Designing a nanobody against Babesia tubulin-specific chaperone A

The binder covers a helical surface of tubulin-specific chaperone A from Babesia, where hydrophobic side chains lie among charged ones. It is a nanobody, with three binding loops (CDR1, CDR2 and CDR3) on a supporting framework. All structures and binding outcomes here come from computation, not measurement.

Target sequence: MNDEQEIKYSAVKRLMRELNYYRDELAALRSSLANAKDEFEIKKYNMMVTESLAVMRSTRDKMAEYVRELAEHGVEAPSDVKAAMDANI

Starting nanobody: QVQLQESGGGLVQPGGSLRLSCAASGLTGRPLSASWYRQAPGKERELVATTYGRSGRAQYADSVKGRFTISRDNAKNTVSLQMNSLKPEDTAVYYCNLDTFYSKKLYEYWGQGTQVTVSS

Predicted complex (target, then binder):
């Protein structure tokens, strides 16, 4: 694995950690939204959910791009990343 | 321990301007949202403006659109509200509010408030 591939491999690991963080955040936001008491709380939590989903999509797309590029050079992504992509990315 | 400190309130004539600041201390991450609320005597607390931590997008109450601007300075951990073209009906205590995510939980924090008085 050359230096460029090492940088991409490390980036994939970082992006996977970020994706897990955003999944936890999204779950907490959805719980708060389900318990919201008035129109203001609903609007605020909906906006935060929307923003969390947007950053998750961007993160997942970038990670998938790096995984594809590594595969083109014969480099397998980390096993947790491969499993996550096979399951639902 | 997260603490919020508002400043910049005061007495101003109609048509005047004020800039409120909210300084956060003890914060372990970036807030998902930062908001300014206000409460006049005998009235319910109401949202004035919100900014969202990821997009930087802002939302405003209809009564303040075009007159108020919310902004954030990440280097100083501050959120500000520029208030222009002030009216007597803007008279209230203004509160800073943060929503944060930490250790798989959401937390909400409130400042003590700063008085804004617009007197004709």
């Amino acid at each position: 694995m050359n230096d460029e591939q090492e940088i991409k491999y490390s980036a994939v690991k970082r992006l996977m950690r970020e994706l897990n963080y955003y999944r936890d955040e999204l779950a907490a936001l959805r719980s708060s939204l389900a318990n919201a008491k008035d129109e203001f709380e609903i609007k605020k939590y909906n906006m935060m959910v929307t923003e969390s989903l947007a950053v998750m999509r961007s993160t997942r797309d970038k990670m998938a791009e790096y995984v594809r590029e590594l595969a083109e050079h014969g480099v397998e992504a980390p096993s947790d990343v491969k499993a996550a992509m096979d399951a639902n990315i | 321990q997260v603490q919020l400190q508002e400043s910049g309130g005061g007495l101003v004539q109609p048509g005047g301007s004020l800039r409120l600041s909210c300084a956060a201390s003890g914060l372990t991450g970036r807030p998902l949202s930062a908001s300014w609320y206000r409460q006049a005597p005998g009235k319910e607390r109401e949202l004035v403006a919100t900014t969202y931590g990821r997009s930087g997008r802002a939302q405003y109450a209809d009564s303040v659109k075009g007159r108020f601007t919310i902004s954030r300075d990440n280097a100083k951990n501050t959120v500000s509200l520029q208030m222009n073209s002030l009216k007597p009906e803007d008279t209230a205590v203004y509160y800073c509010n943060l929503d944060t995510f930490y250790s798989k939980k959401l937390y909400e924090y409130w400042g003590q408030g700063t008085q804004v008085t617009v007197s004709s």

Residues are numbered sequentially along each chain, not by an antibody convention. Each step makes substitutions in the running best, initially the starting nanobody, and is compared with it.

1. Q: What happens with serine 33 to aspartate in CDR1, plus glycine 53 to asparagine and serine 55 to arginine in CDR2? A: The set is predicted to be severely damaging and is dropped. Originally, binder Ser55 hydrogen-bonds to target Glu51, Gly53 grazes that glutamate, and Ser33 lightly touches target Lys44 and Met48. The variant cannot be placed reliably, so no contacts show which substitution is responsible.

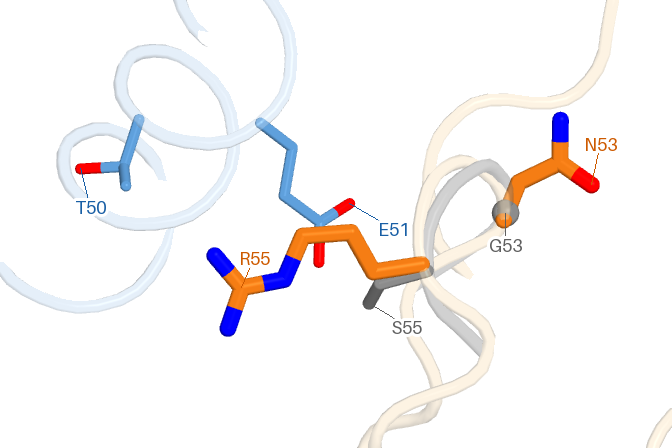
Serine 55 to arginine and glycine 53 to asparagine, overlaid on the earlier pose near target Thr50 and Glu51, with old side chains gray, new ones orange and target residues blue. These views use one predicted model apiece and draw its polar contacts as dashes; the text goes by what most predictions agree on, which may be fewer bonds.

2. Q: How does glycine 53 to arginine fare alone? A: It gives a better predicted binder and becomes the running best. Like glycine, the arginine only brushes target Glu51. Nearby, binder Arg54 gains contact with target Glu51 and Ser52 but leaves Tyr22. Binder Thr50 settles against target Lys44, while binder Leu106 leaves target Ala28. The benefit may be indirect, perhaps through restricting a loop that glycine leaves flexible.

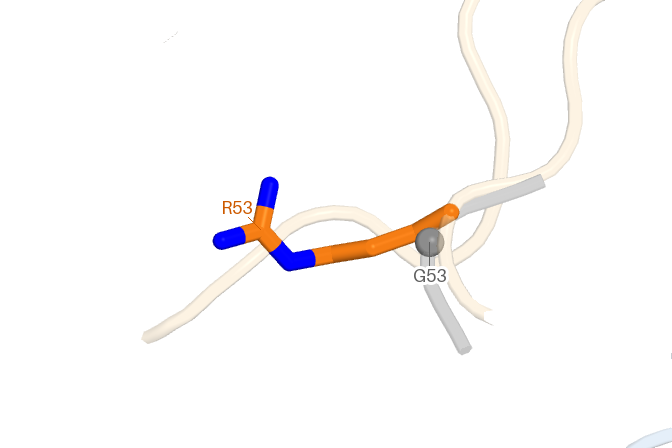
Glycine 53 to arginine, with no target residue close enough to draw.

3. Q: What about arginine 54 to tyrosine in CDR2 with asparagine 97 to valine in CDR3? A: The pair is predicted to be tolerated, with no clear gain, and is not kept. Tyrosine trades the salt bridge to target Glu25 for a hydrogen bond, still lies against Glu51 and Val55, and reaches Tyr22. Its ring and hydroxyl may compensate for the lost charge. Binder Val97 gives up a faint contact with target Lys44.

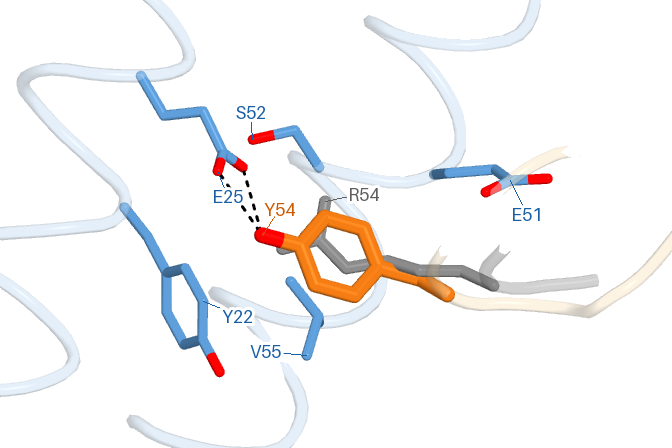
Arginine 54 to tyrosine among target Tyr22, Glu25, Glu51, Ser52 and Val55.

4. Q: What does serine 55 to isoleucine do in CDR2? A: The result is a poorer predicted binder, so serine stays. The backbone hydrogen bond to target Glu51 survives, but isoleucine has no hydroxyl to make the side-chain one. Binder Arg54 also loses its bond to target Ser52. In this setting, new salt bridges from binder Arg53 and Arg54 to target Glu25 and Glu51, respectively, apparently do not compensate.

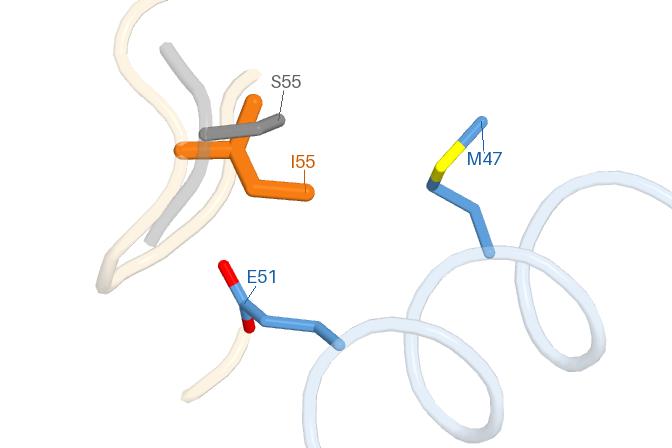
Serine 55 to isoleucine beside target Met47 and Glu51.

5. Q: What follows from tyrosine 52 to leucine in CDR2 and phenylalanine 101 to isoleucine in CDR3? A: Together they are predicted to be damaging, and neither is kept. Binder Tyr52 spans target Lys44, Met47, Met48 and Glu51, whereas leucine reaches only Met47 and Glu51. Binder Phe101 covers target Tyr21, Asp24, Glu25 and Ala28, whereas isoleucine touches only Glu25. Broad rings seem to cover these helices better, though the two effects cannot be separated.

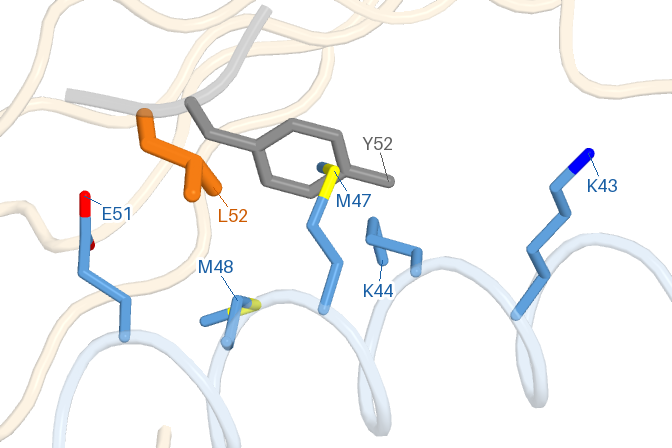
Tyrosine 52 to leucine near target Lys43, Lys44, Met47, Met48 and Glu51.

6. Q: Does leucine 106 to isoleucine in CDR3 make a difference? A: It is predicted to be tolerated, leaving the outcome about level, and the running best stands. Isoleucine keeps the contact with target Leu29 and adds Ala28. Either hydrophobic isomer appears to suit this nonpolar patch.

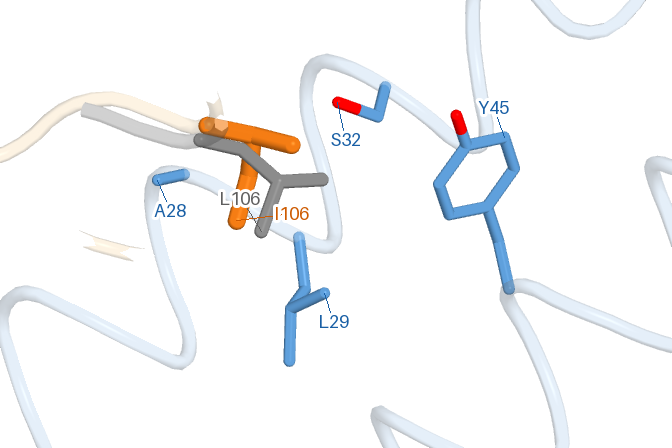
Leucine 106 to isoleucine near target Ala28, Leu29, Ser32 and Tyr45.

7. Q: How do threonine 50 to glutamate in CDR2, and phenylalanine 101 to methionine and lysine 105 to tyrosine in CDR3, fare together? A: They make a far poorer predicted binder and are discarded. Beforehand, binder Thr50 rests on target Lys44, binder Phe101 covers its patch around target Tyr21, and binder Lys105 skims target Ala28. No dependable pose emerges afterward, so the cause remains open.

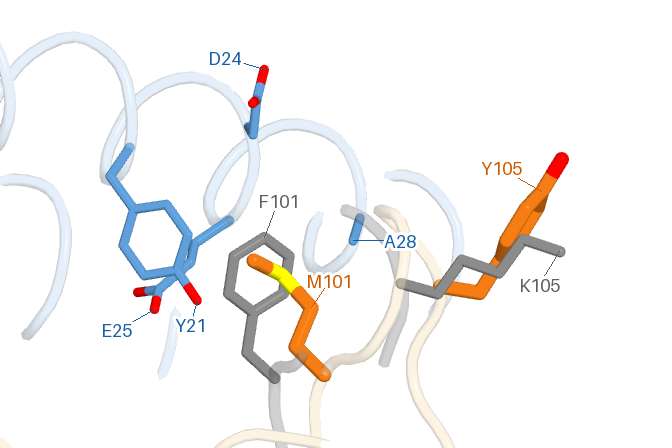
Phenylalanine 101 to methionine and lysine 105 to tyrosine, with target Tyr21, Asp24, Glu25 and Ala28.

8. Q: What comes of arginine 57 to histidine in CDR2 with phenylalanine 101 to leucine in CDR3? A: Severe damage is predicted, and both are dropped. Histidine sits more fully against target Met47 than arginine does, but leucine retains only target Tyr21 and Glu25, losing Asp24 and Ala28. Binder Leu32 also leaves target Met48. Reduced coverage is a plausible cause, although histidine may contribute.

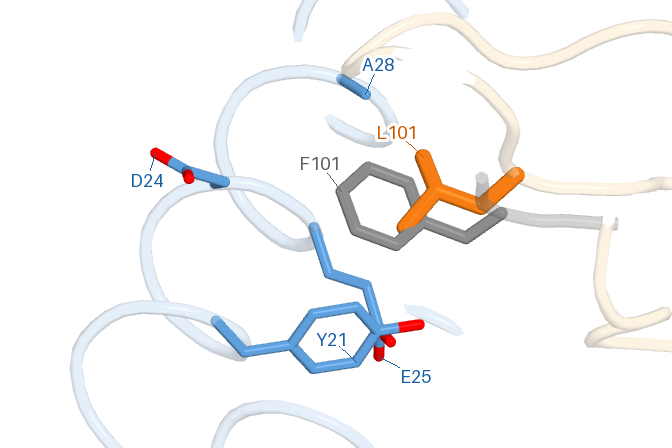
Phenylalanine 101 to leucine beside target Tyr21, Asp24, Glu25 and Ala28.

9. Q: What if leucine 106 to isoleucine accompanies glutamate 108 to glutamine, also in CDR3? A: This pair is predicted to be advantageous, and both are carried forward. Isoleucine again meets target Ala28 and Leu29. Where glutamate has no stable contact, glutamine hydrogen-bonds to target Tyr45, which binder Asp99 now also rests against. Since isoleucine alone is neutral, glutamine probably supplies the gain, through its new bond or the removal of a negative charge.

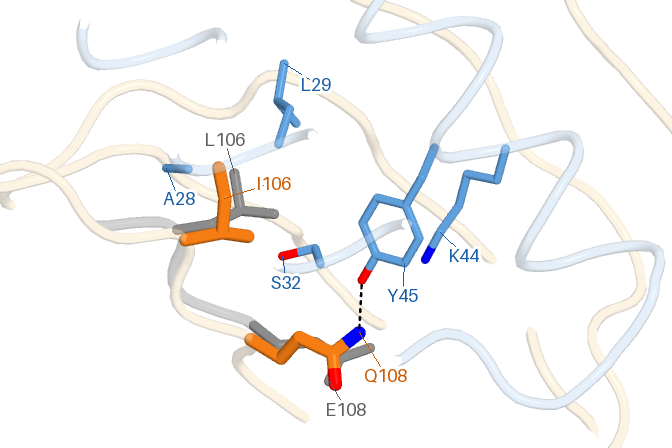
Leucine 106 to isoleucine and glutamate 108 to glutamine, with target Ala28, Leu29, Ser32, Lys44 and Tyr45.

10. Q: What results from leucine 32 to valine and serine 33 to leucine in CDR1, with threonine 50 to tryptophan in CDR2? A: The variant is a poorer predicted binder and is set aside. The shorter valine loses target Leu29, leucine 33 adds target Lys44 to its Met48 contact, and tryptophan lies on target Met47 instead of Lys44. The pose moves, perhaps to accommodate the extra bulk. New salt bridges form, but binder Tyr37 and Tyr52 lose target Lys44, and binder Leu47 loses target Phe40.

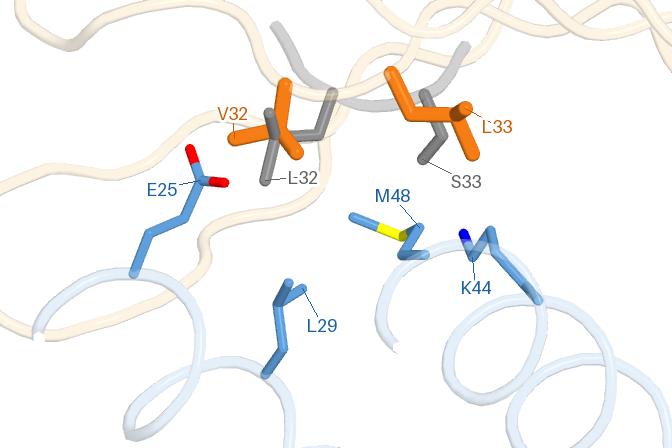
Leucine 32 to valine and serine 33 to leucine near target Glu25, Leu29, Lys44 and Met48.

11. Q: What about tyrosine 52 to glycine in CDR2, with asparagine 97 to threonine and phenylalanine 101 to tryptophan in CDR3? A: The combination is predicted to be highly damaging and is not kept. Tryptophan preserves the phenylalanine's contacts and adds a hydrogen bond to target Tyr21. Glycine, however, loses target Lys44 and Met48 and scarcely reaches Met47 and Glu51, while threonine gives up a light touch on Lys44. Removing binder Tyr52's ring is the likeliest cause, though it is not isolated.

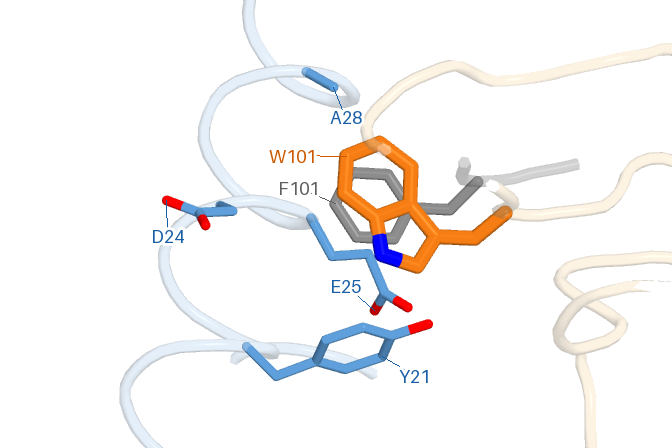
Phenylalanine 101 to tryptophan against target Tyr21, Asp24, Glu25 and Ala28.

12. Q: How does CDR3 respond to aspartate 99 to glycine and isoleucine 106 to asparagine? A: A much poorer predicted binder results, and the running best stays. Glycine loses the aspartate's salt bridge to target Lys44 and its contacts with Tyr45 and Met48. Asparagine hydrogen-bonds to target Ser32 and the Ala28 backbone but abandons Leu29. These new bonds seem a poor exchange for the lost packing and lysine partner.

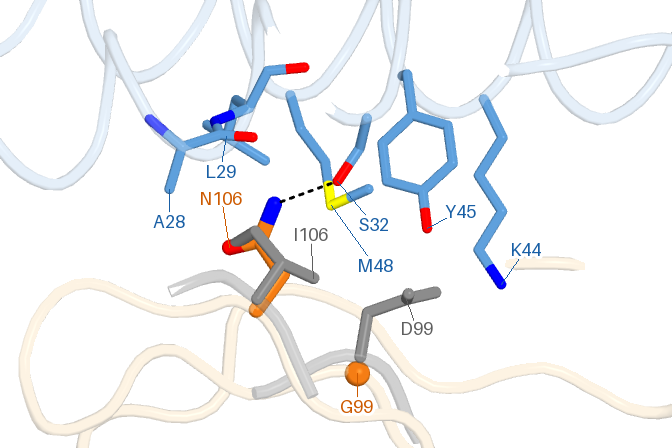
Isoleucine 106 to asparagine and aspartate 99 to glycine, with target Ala28, Leu29, Ser32, Lys44, Tyr45 and Met48.

13. Q: What is the effect of serine 35 to tyrosine in CDR1? A: Alone, it is predicted to be severely damaging, so serine remains. The ring presses against target Lys44, which serine only grazes. Binder Gln108 gains a bond to that lysine, but binder Tyr37 and Thr50 lose hold of it, and binder Leu32 leaves target Leu29. The ring probably crowds the space around the lysine.

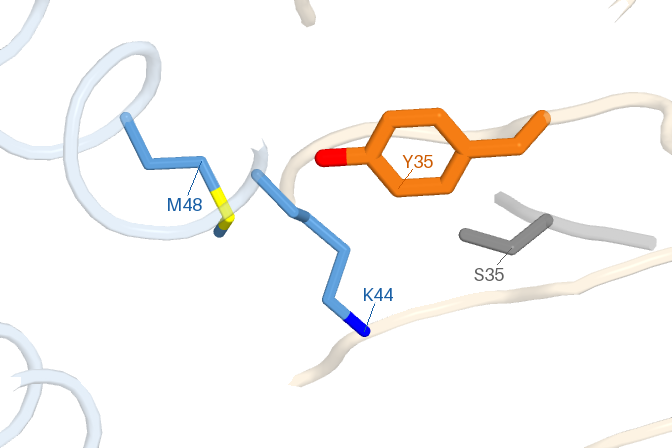
Serine 35 to tyrosine beside target Lys44 and Met48.

14. Q: What happens with serine 55 to isoleucine and alanine 58 to threonine in CDR2, plus aspartate 99 to asparagine in CDR3? A: The trio is predicted to be advantageous and forms the new running best. Isoleucine loses the hydroxyl bond to target Glu51 but keeps the backbone bond and packs against Glu51 and Ala54. Position 58 makes no lasting contact either way. Asparagine replaces the salt bridge to target Lys44 with a hydrogen bond and keeps Met48, though both it and binder Gln108 lose their bonds to target Tyr45. Binder Ser35 now bonds to target Lys44, and framework Tyr37 and Glu46 meet target Phe40. No single substitution earns the credit, and step 4 suggests that isoleucine's effect depends on its context.

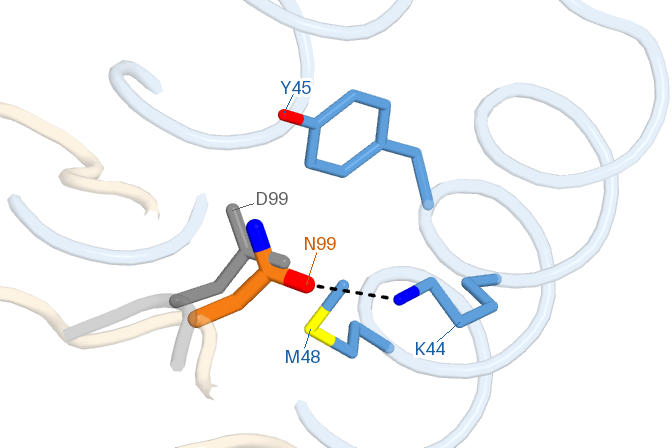
Aspartate 99 to asparagine near target Lys44, Tyr45 and Met48.

15. Q: What does reverting arginine 53 to glycine in CDR2 do? A: The reversal is predicted to be damaging, so arginine stays. Neither residue does more than brush the target. Yet with glycine, despite new contacts elsewhere, binder Leu32 loses target Glu25, Leu29 and Met48. As in step 2, arginine seems to act by positioning other binder residues.

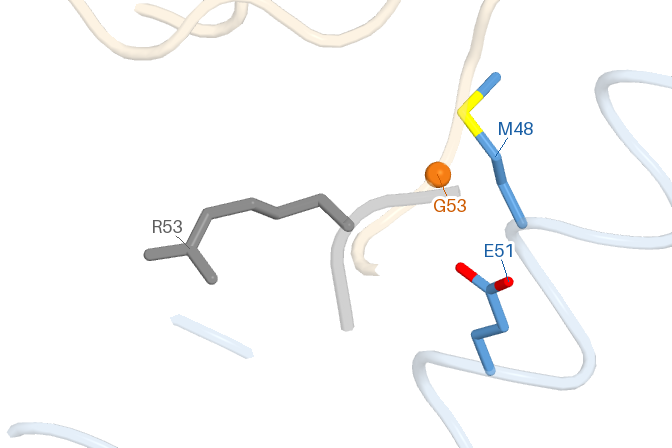
Arginine 53 to glycine near target Met48 and Glu51.

16. Q: How do arginine 30 to proline in CDR1 and arginine 57 to lysine in CDR2 fare? A: They yield a poorer predicted binder and are dropped. Position 30 has no persistent contact before or after. Lysine loses the arginine's packing on target Met47 and its backbone bond to Glu51, and binder Arg54 and Ile55 lose their backbone bonds to that glutamate too. CDR2 appears to loosen, though either substitution could be responsible.

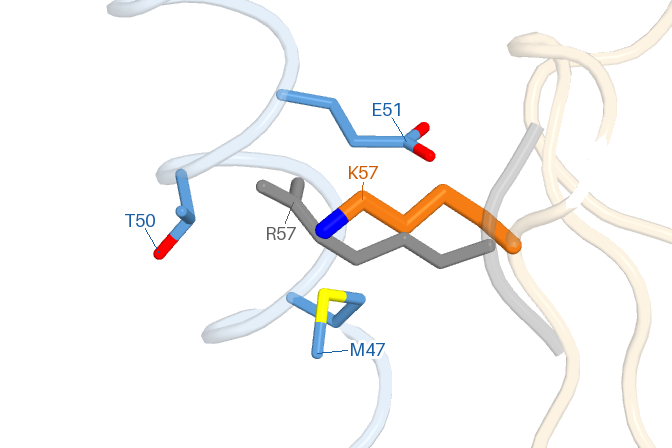
Arginine 57 to lysine near target Met47, Thr50 and Glu51.

17. Q: What follows from threonine 50 to histidine and arginine 53 to lysine, both in CDR2? A: The pair is predicted to be damaging and is not kept. Histidine leaves target Lys44 for Met47 and a hydrogen bond to Glu51. Lysine, unlike the arginine, reaches target Tyr22 and Val55 and forms a salt bridge with Glu25. But the binder shifts, pulling its Leu32 off target Glu25 and both Leu32 and Ser33 off target Met48. The new contacts apparently fail to offset this.

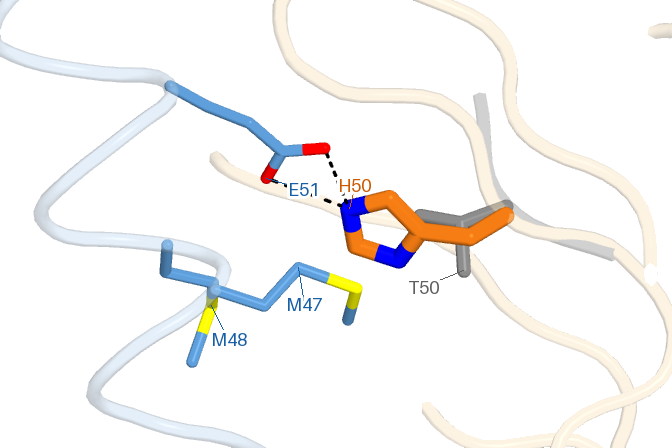
Threonine 50 to histidine near target Met47, Met48 and Glu51, with the old binder overlaid on the new pose.

The overall best design comes from step 14. It is a far better predicted binder than the start, with a confidently modelled interface. It carries Arg53, Ile55, Thr58, Asn99, Ile106 and Gln108.

Final nanobody: QVQLQESGGGLVQPGGSLRLSCAASGLTGRPLSASWYRQAPGKERELVATTYRRIGRTQYADSVKGRFTISRDNAKNTVSLQMNSLKPEDTAVYYCNLNTFYSKKIYQYWGQGTQVTVSS

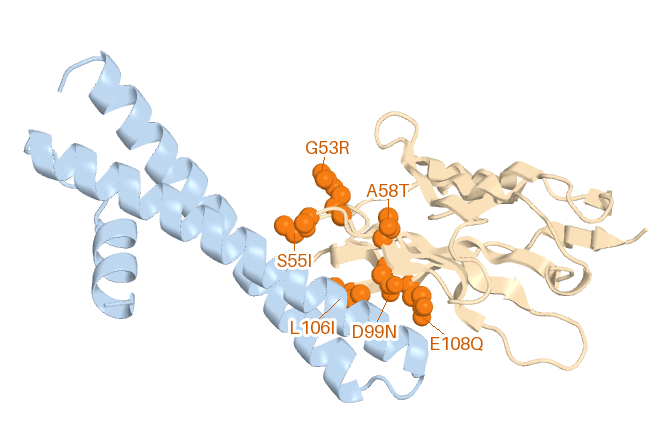
The final complex, with the target pale blue, the binder pale orange and side chains that differ from the start as orange spheres.

What does this target want? The predictions favor broad aromatic rings at binder position 52, over target Met47 and Met48, and at 101, over target Tyr21 through Ala28, although neither position is changed alone. They favor hydrophobic side chains at binder 32 and 106 around target Leu29, while framework Tyr37 and Leu47 cover target Phe40.

Target Lys44 appears to want room and polar partners, supplied by binder Ser35, Tyr37, Asn97 and Asn99, with a compact Thr50 alongside. Target Glu51 is held by the backbone of binder residues 54 to 57, and target Glu25 pairs with binder Arg54. The predictions also favor arginine over glycine at binder 53 and probably glutamine at 108, which finally bonds to target Glu41. Isoleucine at 55 is supported only in combination.

The predictions argue against bulk at binder 35 and, less directly, against larger residues at 50, smaller ones at 52 and 101, and pairing glycine at 99 with a polar residue at 106. Above all, they disfavor gaining a local contact at the cost of the surrounding fit.